Scientist: The target is UPF0122 protein B0D78_07250 from Pyramidobacter: MSENEVLERRIQLSRLYDLYGPLLTERQRRVYEMHELDDLSLSEIADDLGISRQGVSDQLQRARDRLDEIETLLGHAESFRRIEEEARAICGGENPQQHAAAIVEACAGRTMNHV

The starting antibody Fv, numbered sequentially along each chain, is: VH: QVQLQQSDAELVKPGASVKISCKASGYTDDLNVIHWAKQKPEQGLEWIGYIVIDFGNTKYNEKFKGKATLTADKSSSTAYMQLNSLTSEDSAVYFCKRQDGDHWGQGTTLTVSS VL: DIQMTQSPASLSVSVGETVTITCRASENINNKLAWYQQKQGKSPQLLVYAASNLADGVPSRFSGSGSGTQYSLKINSLQSEDFGSYYCQHYDPGSITFGGGTRLEIK

Here is the predicted structure of the unmutated complex.
């Protein structure tokens, strides 16, 4: 994996965590935050939690996999990316009716509740 | 304790529609993703699609697009599957299943008979 | 879409024998595979998840193995309550694919 691909993956995970962190288990959030936000090493987290270094690594991977799974099911990060892209085009002076229609279409991707 | 309770067996005529329910209870921490599967007598399981109850997102097996419509009631944590334009090929047991864990509904038998 | 080919379709065996059921995926599924047992008239019950992990309460005579595209369920020392149908299932976020099933019958 190239250095650019590592950075892009980390940025994407950060976006997913901002959207979906509340949907993770408390254990998944704690380990993810200690490593990704607090910059603790796997060994430091293992010492803090009283579990093995491999156990920390496994829990981090489960948290990342869960974030990806939630995005596959819900697609909110992709929808927001599309909405931002279309809105920036309008701000840049591009065809506002066309781009506004695309925004409406991206918002309609959210499913309606059926009671 | 997680439970999935399905609606009772249905006997319907060809050409009709039916709506089968699957009520989820006992969930606290996870997304409530409900899959549906079809099993004809003495045959295997066939995936129909899923719905995310709280968000309403769906995905269908292409074979069942137009045949099945998945909806949900967030407040009662209930998933629904409507089957349209019924024929004898739709006679089967239909199961709901939670994506995470080993949680299946008990099955709903649909019989399409003239 | 991923296809799952399960074999054999049926087996006739005696109590005490050892059986192996196989499941082949059309592409690498990274151990995202479960095995289910289904008794007639009942919903499926999980035996194995993540290719090799035994579900809670499942007897140790059951085991799962494999990787990549080839997976197996093994039943050692078959018991009378083990007769029924068995299914492999590939799972991925937002999709499920079942194998064709294996009917295990008393000889």
């Amino acid at each position: 994996m190239s250095e650019n691909e590592v950075l892009e993956r980390r940025i994407q995970l950060s976006r997913l965590y901002d959207l979906y962190g509340p949907l993770l288990t408390e254990r998944q959030r704690r380990v993810y935050e200690m490593h990704e936000l607090d910059d603790l090493s796997l060994s430091e987290i293992a010492d803090d939690l009283g579990i093995s270094r491999q156990g920390v690594s496994d829990q981090l991977q489960r948290a990342r996999d869960r974030l990806d799974e939630i995005e596959t099911l819900l697609g909110h990060a992709e929808s927001f990316r599309r909405i931002e892209e279309e809105a920036r085009a309008i701000c840049g002076g591009e065809n506002p009716q066309q781009h506004a229609a695309a925004i409406v279409e991206a918002c309609a991707g959210r499913t309606m509740n059926h009671v | 304790q997680v439970q999935l309770q399905q609606s009772d067996a249905e006997l319907v005529k060809p050409g009709a529609s039916v709506k089968i329910s699957c009520k989820a209870s006992g969930y606290t921490d996870d997304l409530n993703v409900i899959h549906w599967a079809k099993q004809k007598p003495e045959q295997g399981l066939e995936w129909i699609g899923y719905i995310v109850i709280d968000f309403g997102n769906t995905k269908y097996n292409e074979k069942f697009k137009g045949k099945a419509t998945l909806t949900a009631d967030k407040s009662s944590s209930t998933a629904y599957m409507q089957l349209n334009s019924l024929t004898s090929e739709d006679s089967a047991v239909y199961f709901c299943k939670r994506q995470d864990g080993d949680h299946w509904g008990q099955g709903t038998t649909l019989t399409v008979s003239s | 879409d991923i296809q799952m080919t399960q074999s054999p379709a049926s087996l006739s065996v005696s109590v005490g024998e050892t059986v192996t059921i196989t499941c082949r995926a059309s592409e690498n599924i990274n151990n995202k595979l479960a095995w289910y047992q289904q008794k007639q008239g009942k919903s499926p019950q999980l035996l194995v998840y993540a290719a090799s992990n035994l579900a809670d309460g499942v007897p140790s005579r059951f085991s799962g193995s494999g990787s990549g595209t080839q997976y197996s369920l093994k039943i050692n020392s078959l018991q009378s309550e083990d007769f029924g149908s068995y299914y492999c299932q590939h799972y991925d976020p937002g999709s499920i694919t079942f194998g064709g099933g294996t009917r295990l019958e008393i000889k």

Colleague: All structures and outcomes here come from computational prediction, so real binding may differ.

Scientist: Does heavy p.Leu31Tyr/p.Gly56Leu/p.Asp100Gln make a better or worse predicted binder? Leu31 rests on target Ile70, Gly56 has no stable contact, and Asp100 pairs with target Arg66 near Glu69.

Colleague: A far worse one, by prediction, with no reliable pose. Added bulk or the lost charge pair could be responsible.

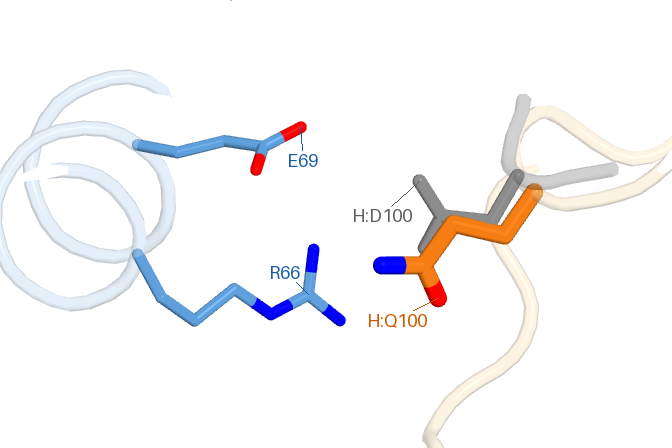
Heavy p.Asp100Gln overlaid on the parent pose near target Arg66 and Glu69, with the old side chain gray, the new orange and target residues blue. Dashes in these pictures mark polar contacts in a single prediction; the description keeps to bonds found in a majority of the models.

Scientist: How would heavy p.Asp29Ser/p.Asp30Ile/p.Asn57Val change the interaction? The aspartates graze target Leu23 and Arg66, respectively, while Asn57 hydrogen-bonds to the backbone of target Leu73 and Leu74.

Colleague: It is expected to weaken it greatly, leaving the placement uncertain. Valine's side chain cannot make those bonds, though losing the aspartates may also matter.

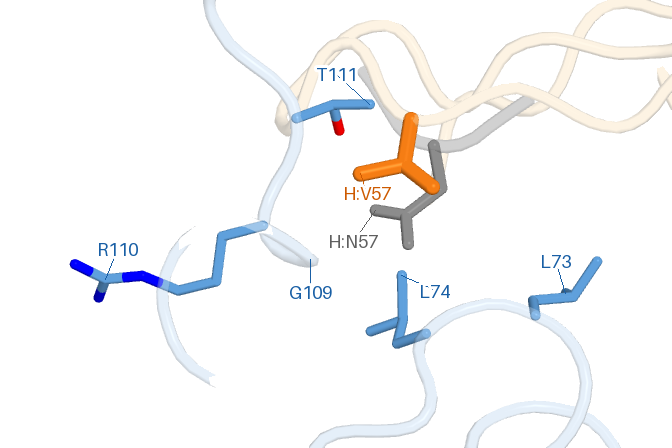
Heavy p.Asn57Val overlaid on the parent pose near target Leu73 and Leu74.

Scientist: Is heavy p.Tyr50Val/p.Gly56Gln with light p.Gly94Leu predicted to bind more tightly or loosely? Tyr50 lies against target Leu73, which Gly94 just brushes, and Gly56 has no regular partner.

Colleague: Much more loosely, in the prediction, with no settled pose. Replacing glycines may crowd the interface or strain the loops, but the causes are entangled.

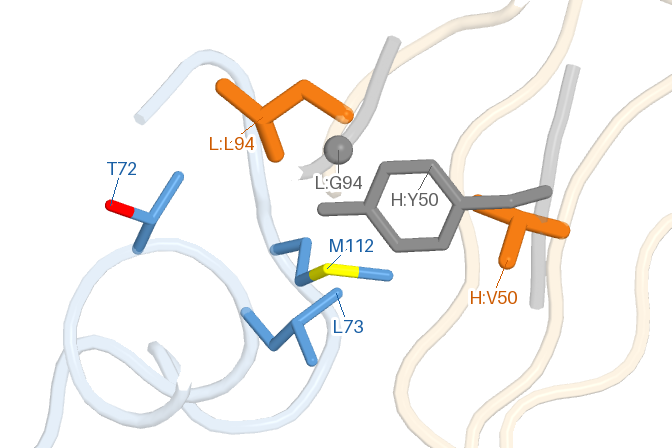
Heavy p.Tyr50Val and light p.Gly94Leu near target Thr72 and Leu73.

Scientist: Is light p.Pro93Lys a help, a hindrance or neither? The proline sits against target Glu69 and Thr72.

Colleague: A predicted help, so this becomes the parent sequence. Lysine keeps the Thr72 contact, heavy Val52 leaves target Leu73, and heavy Asp100 no longer sits close to target Glu69. Relief of that repulsion may explain the gain; the lysine itself shows no salt bridge.

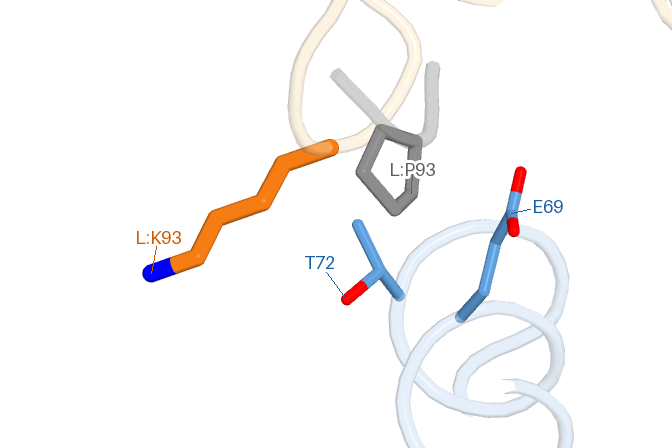
Light p.Pro93Lys beside target Glu69 and Thr72.

Scientist: Would heavy p.Val33Ile/p.Tyr50Thr with light p.Lys93Leu be preferred over the parent sequence? Both heavy residues touch target Leu73, and Lys93 touches target Thr72.

Colleague: No, the parent is predicted to bind far better, and the mutant has no dependable pose. Removing a positive charge near target Glu69 might contribute, but it isn't tested alone.

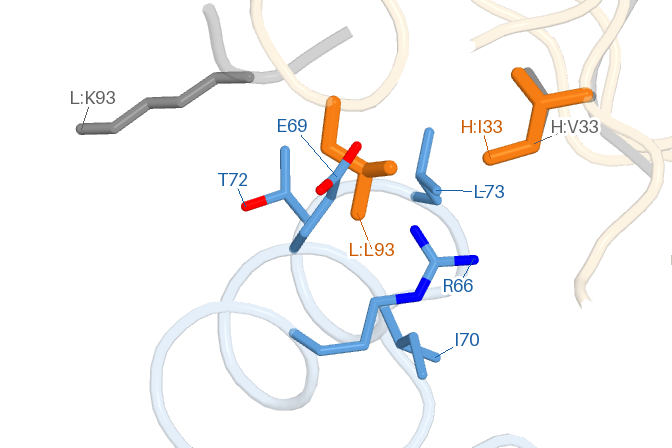
Light p.Lys93Leu and heavy p.Val33Ile overlaid on the parent pose near target Glu69, Thr72 and Leu73.

Scientist: Is the binder expected to be better or worse with light p.Tyr49Asn? This framework tyrosine has no lasting target contact.

Colleague: Neither; predicted binding stays comparable, and the parent sequence stands. Asparagine doesn't engage the target either, which probably explains the indifference, although heavy Leu31 loses a contact with target Leu23.

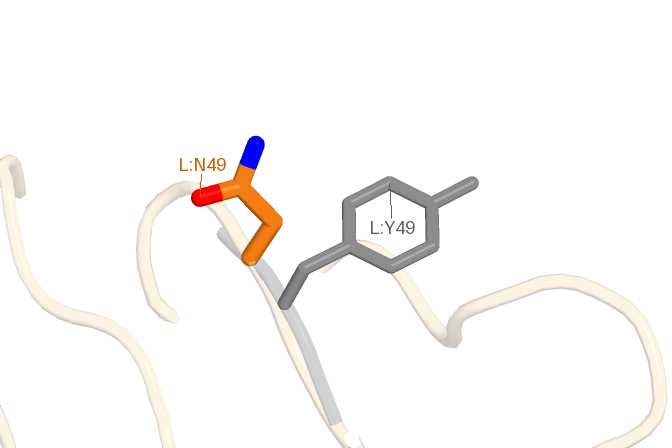
Light p.Tyr49Asn, with no target residue close enough to draw.

Scientist: What does light p.Gly94Tyr do to the interaction? That glycine now makes no consistent target contact.

Colleague: It should weaken it sharply, according to the prediction, which finds no convincing pose. A large ring may not fit beside target Thr72 and Leu73, or the loop may need glycine's flexibility.

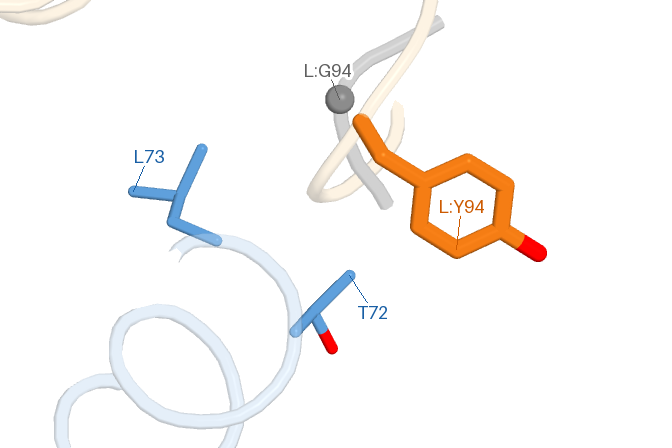
Light p.Gly94Tyr near target Thr72 and Leu73.

Scientist: Is modelled binding tighter or looser with heavy p.Asn57Gln/p.Asp100Ser and light p.Tyr91Leu? Asn57 bonds to the backbone of target Leu73 and Leu74, Asp100 pairs with target Arg66, and Tyr91 hydrogen-bonds to target Glu69.

Colleague: Predicted binding is far looser, with the pose unresolved. Three polar anchors change together, and any could matter: even glutamine, which keeps the amide, alters its reach.

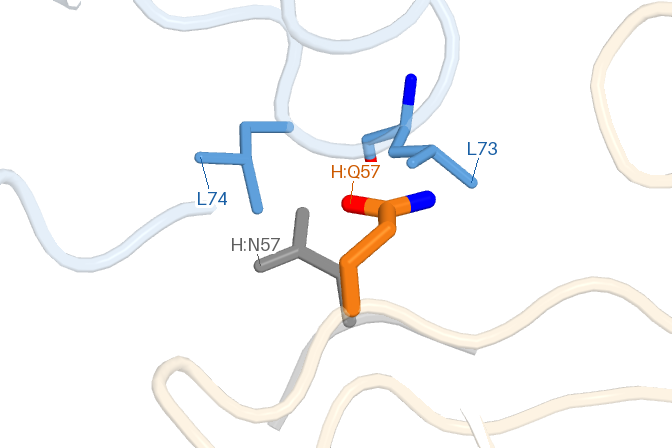
Heavy p.Asn57Gln overlaid on the parent pose beside target Leu73 and Leu74.

Scientist: What is the verdict on heavy p.Val33Ile/p.Tyr50Thr/p.Gly101Pro? Val33 and Tyr50 contact target Leu73, while Gly101 has no steady partner.

Colleague: A help, as modelled, and all three carry forward. The pose shifts: Ile33 holds Leu73, Thr50 only skims it, and Pro101 stays off the target. Heavy Val52 and Asn57 gain packing on Leu73, and heavy Asp30 forms a salt bridge with target Arg66, while some contacts with target Leu74 and His76 go.

The same mutations at 33 and 50 fare badly alongside light p.Lys93Leu, so context matters. Keeping the lysine, stiffening the loop with proline, or both could make the difference.

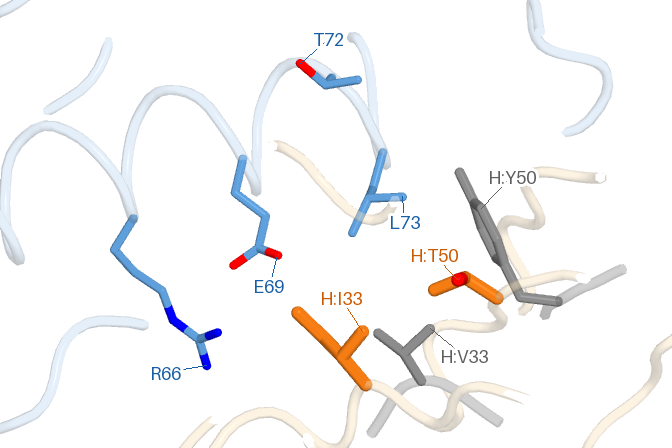
Heavy p.Val33Ile/p.Tyr50Thr near target Arg66, Glu69, Thr72 and Leu73.

Scientist: Would heavy p.Phe55Leu be preferred for engaging the target? The phenylalanine spans target Leu23 and Leu74.

Colleague: No, the parent sequence is far ahead in predicted binding. Leucine reaches only Leu74, suggesting that the ring is needed to bridge both. Despite gains elsewhere, heavy Asn57 also loses packing on target Leu73, and heavy Arg98 approaches the like-charged target Arg66.

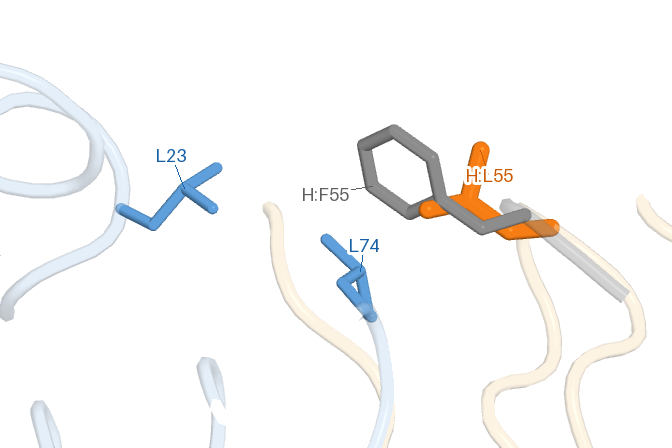
Heavy p.Phe55Leu beside target Leu23 and Leu74.

Scientist: Does heavy p.Asn57Arg with light p.Tyr49Trp/p.Tyr91Met give a better or worse predicted binder? Asn57 touches target Leu73 and Leu74 and bonds to the Leu73 backbone, Tyr49 is unengaged, and Tyr91 hydrogen-bonds to target Glu69.

Colleague: A much worse one, computationally. In a shifted pose, Arg57 reaches target Leu74, Arg110 and Met112, and Trp49 meets target Asp58, Gln59 and Arg62. However, Met91 hardly reaches Glu69, and light Gly94 loses its backbone bond to that glutamate. The new peripheral contacts apparently cannot make up for losses at the center.

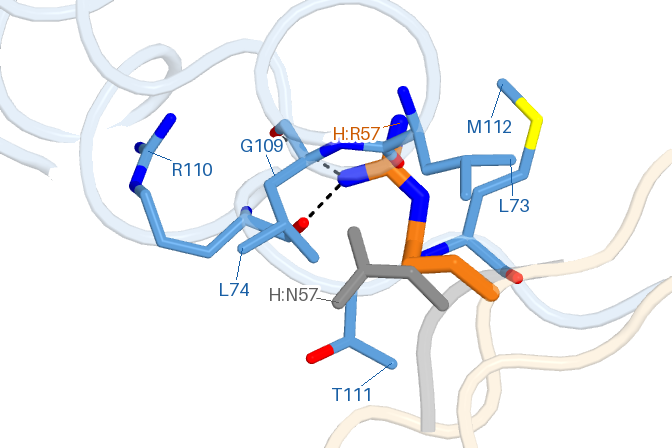
Heavy p.Asn57Arg near target Leu73, Leu74, Arg110 and Met112.

Scientist: How would light p.Lys32Arg/p.Lys93Pro/p.Gly94Ala affect the interaction? Lys32 forms a salt bridge with target Asp65, Lys93 lies along target Glu69 and Thr72, and the Gly94 backbone bonds to Glu69.

Colleague: The prediction is that it weakens it. Arg32 keeps the salt bridge, Pro93 touches target Asp68 instead, and Ala94 meets target Thr72 and Leu73 without the backbone bond. This loop's lost hold on Glu69 is a plausible cause.

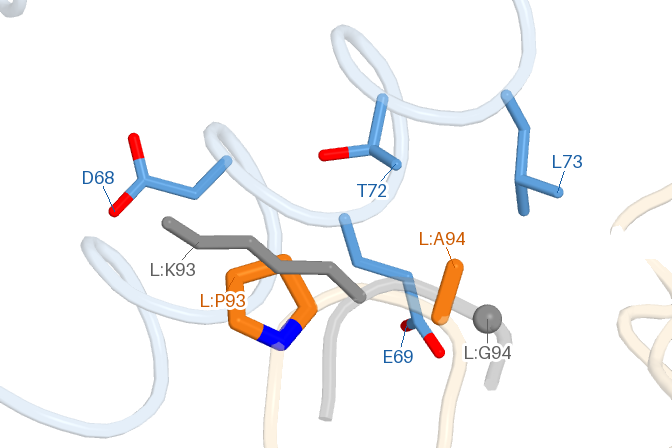
Light p.Lys93Pro/p.Gly94Ala near target Asp68, Glu69, Thr72 and Leu73.

Scientist: Is heavy p.Ile33Val/p.Phe55Leu/p.Lys59Arg expected to bind more tightly or loosely than the parent sequence? Ile33 and Lys59 lean on target Leu73, and Phe55 on target Leu23 and Leu74.

Colleague: Far more loosely, by prediction, with no trustworthy pose. Since p.Phe55Leu is damaging alone, it may be enough to explain this, leaving the other two mutations hard to judge.

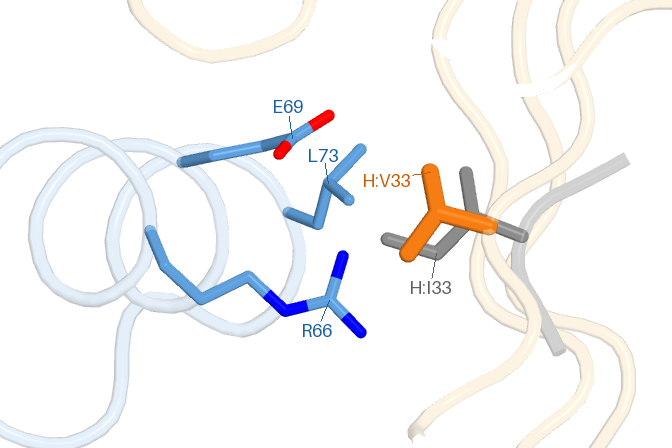
Heavy p.Ile33Val near target Arg66, Glu69 and Leu73.

Scientist: Is heavy p.Phe55Tyr with light p.Tyr49Phe/p.Tyr91Phe a help or a hindrance? Phe55 bridges target Leu23 and Leu74, Tyr49 has no stable contact, and Tyr91 hydrogen-bonds to target Glu69.

Colleague: A predicted hindrance. Tyr55 keeps Leu74 but trades Leu23 for target His76, and Phe49 touches target Asp58. Phe91 rests on Glu69 with no hydroxyl to bond it, and light Gly94 loses its bond there too. Either the Leu23 or the Glu69 losses could be responsible.

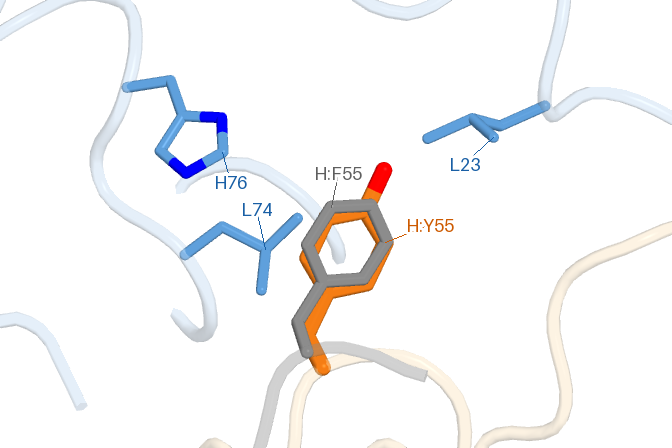
Heavy p.Phe55Tyr near target Leu23, Leu74 and His76.

Scientist: Would heavy p.Leu31Ile/p.Thr50Ser/p.Lys59Ile be preferred over the parent sequence? Leu31 contacts target Ile70, Thr50 grazes target Leu73, and Lys59 lies against that same leucine.

Colleague: Yes, it is predicted to bind better and becomes the parent sequence. Ile31 touches target Leu23 as well as Ile70, and its backbone bonds to target Arg66. Ser50 and Ile59 both sit against Leu73. Heavy Ile33 adds contacts with target Glu69 and Ile70, and heavy His35 hydrogen-bonds to Glu69.

Light Tyr91 loses its own bond to Glu69, and heavy Asn57 lets go of Leu73, so neither link seems indispensable. Closer hydrophobic packing probably helps, though no single mutation can be credited.

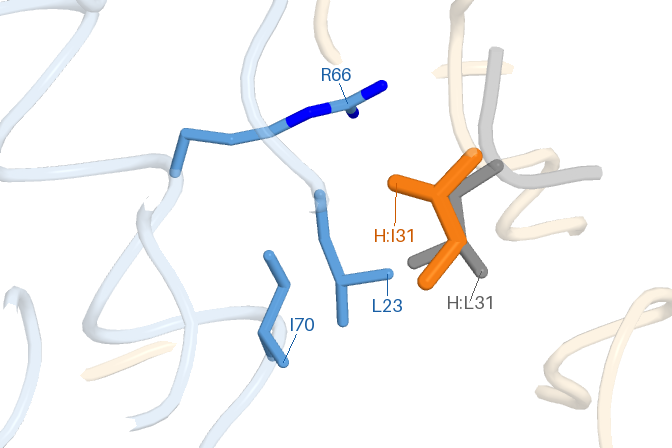
Heavy p.Leu31Ile beside target Leu23, Arg66 and Ile70.

Scientist: Is heavy p.Ile33His expected to make the binder better or worse? The isoleucine nestles against target Glu69, Ile70 and Leu73.

Colleague: Far worse in the prediction, with no well-defined pose. A flat, polar ring probably fits poorly where a branched aliphatic side chain meets two hydrophobic residues.

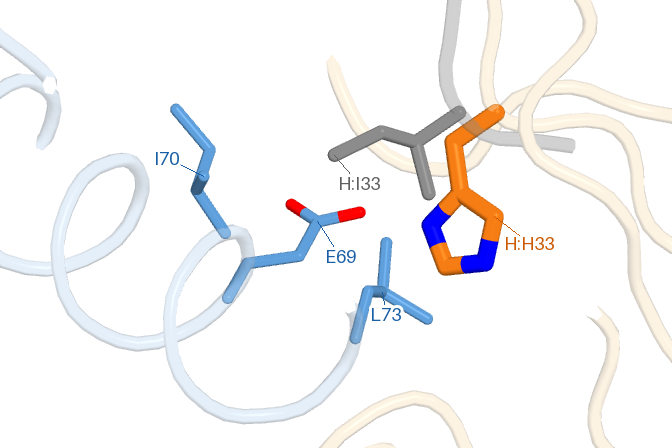
Heavy p.Ile33His near target Glu69, Ile70 and Leu73.

Scientist: How would heavy p.Ile31Arg change the interaction? Ile31 touches target Leu23 and Ile70, with a backbone bond to target Arg66.

Colleague: It is expected to weaken it severely, and no credible pose emerges. Arginine likely puts a long, charged side chain into a hydrophobic spot, close to Arg66's own positive charge.

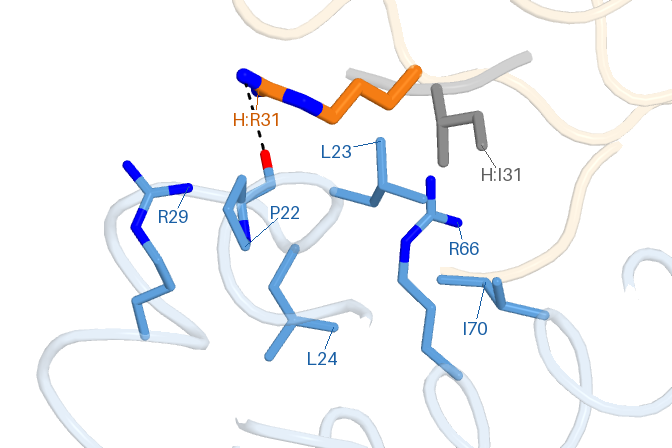
Heavy p.Ile31Arg near target Leu23, Arg29, Arg66 and Ile70.

Scientist: Which design is best overall?

Colleague: The one carrying heavy p.Leu31Ile/p.Val33Ile/p.Tyr50Ser/p.Lys59Ile/p.Gly101Pro and light p.Pro93Lys. It has a confidently modelled interface and far better predicted binding than the start: VH: QVQLQQSDAELVKPGASVKISCKASGYTDDINIIHWAKQKPEQGLEWIGSIVIDFGNTIYNEKFKGKATLTADKSSSTAYMQLNSLTSEDSAVYFCKRQDPDHWGQGTTLTVSS VL: DIQMTQSPASLSVSVGETVTITCRASENINNKLAWYQQKQGKSPQLLVYAASNLADGVPSRFSGSGSGTQYSLKINSLQSEDFGSYYCQHYDKGSITFGGGTRLEIK

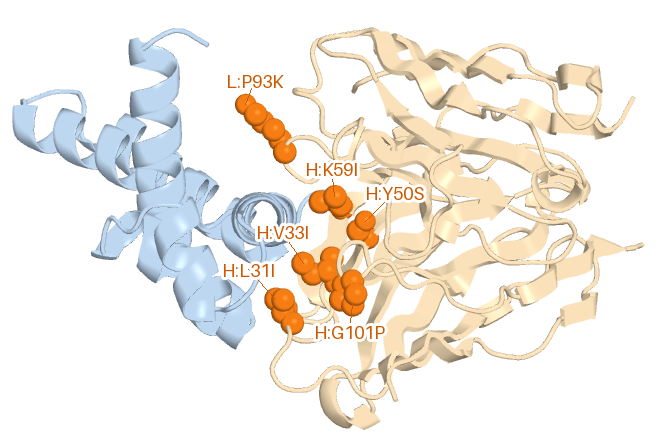
The final complex, with the target pale blue, the binder pale orange and side chains that differ from the start as orange spheres.

Scientist: What does this target want from a binder?

Colleague: The predictions favor close hydrophobic packing on target Leu23, Ile70, Leu73 and Leu74. That means branched aliphatic side chains at heavy 31 and 33, and phenylalanine at heavy 55 to span Leu23 and Leu74. Heavy Val52, Ile59 and the small Ser50 surround Leu73, while heavy Asn57 rests on Leu74. The choices at heavy 50, 59 and 101 are supported only in combination.

Around that patch, they favor complementary polar partners. Heavy Asp30 and Asp100 pair with target Arg66 and Arg62, respectively, light Lys32 pairs with target Asp65, and heavy His35 bonds to target Glu69. Lysine is preferred to proline at light 93, where its backbone bonds to target Thr72. Light Tyr49 and Asn53 reach target Asp58, although position 49 tolerates asparagine in an earlier pose.

The clearest things to avoid, by prediction, are arginine at heavy 31, histidine at heavy 33, leucine at heavy 55 and a bulky ring in place of light Gly94. Extra contacts at the rim appear to be a poor trade for a looser hold on the hydrophobic patch or on target Glu69.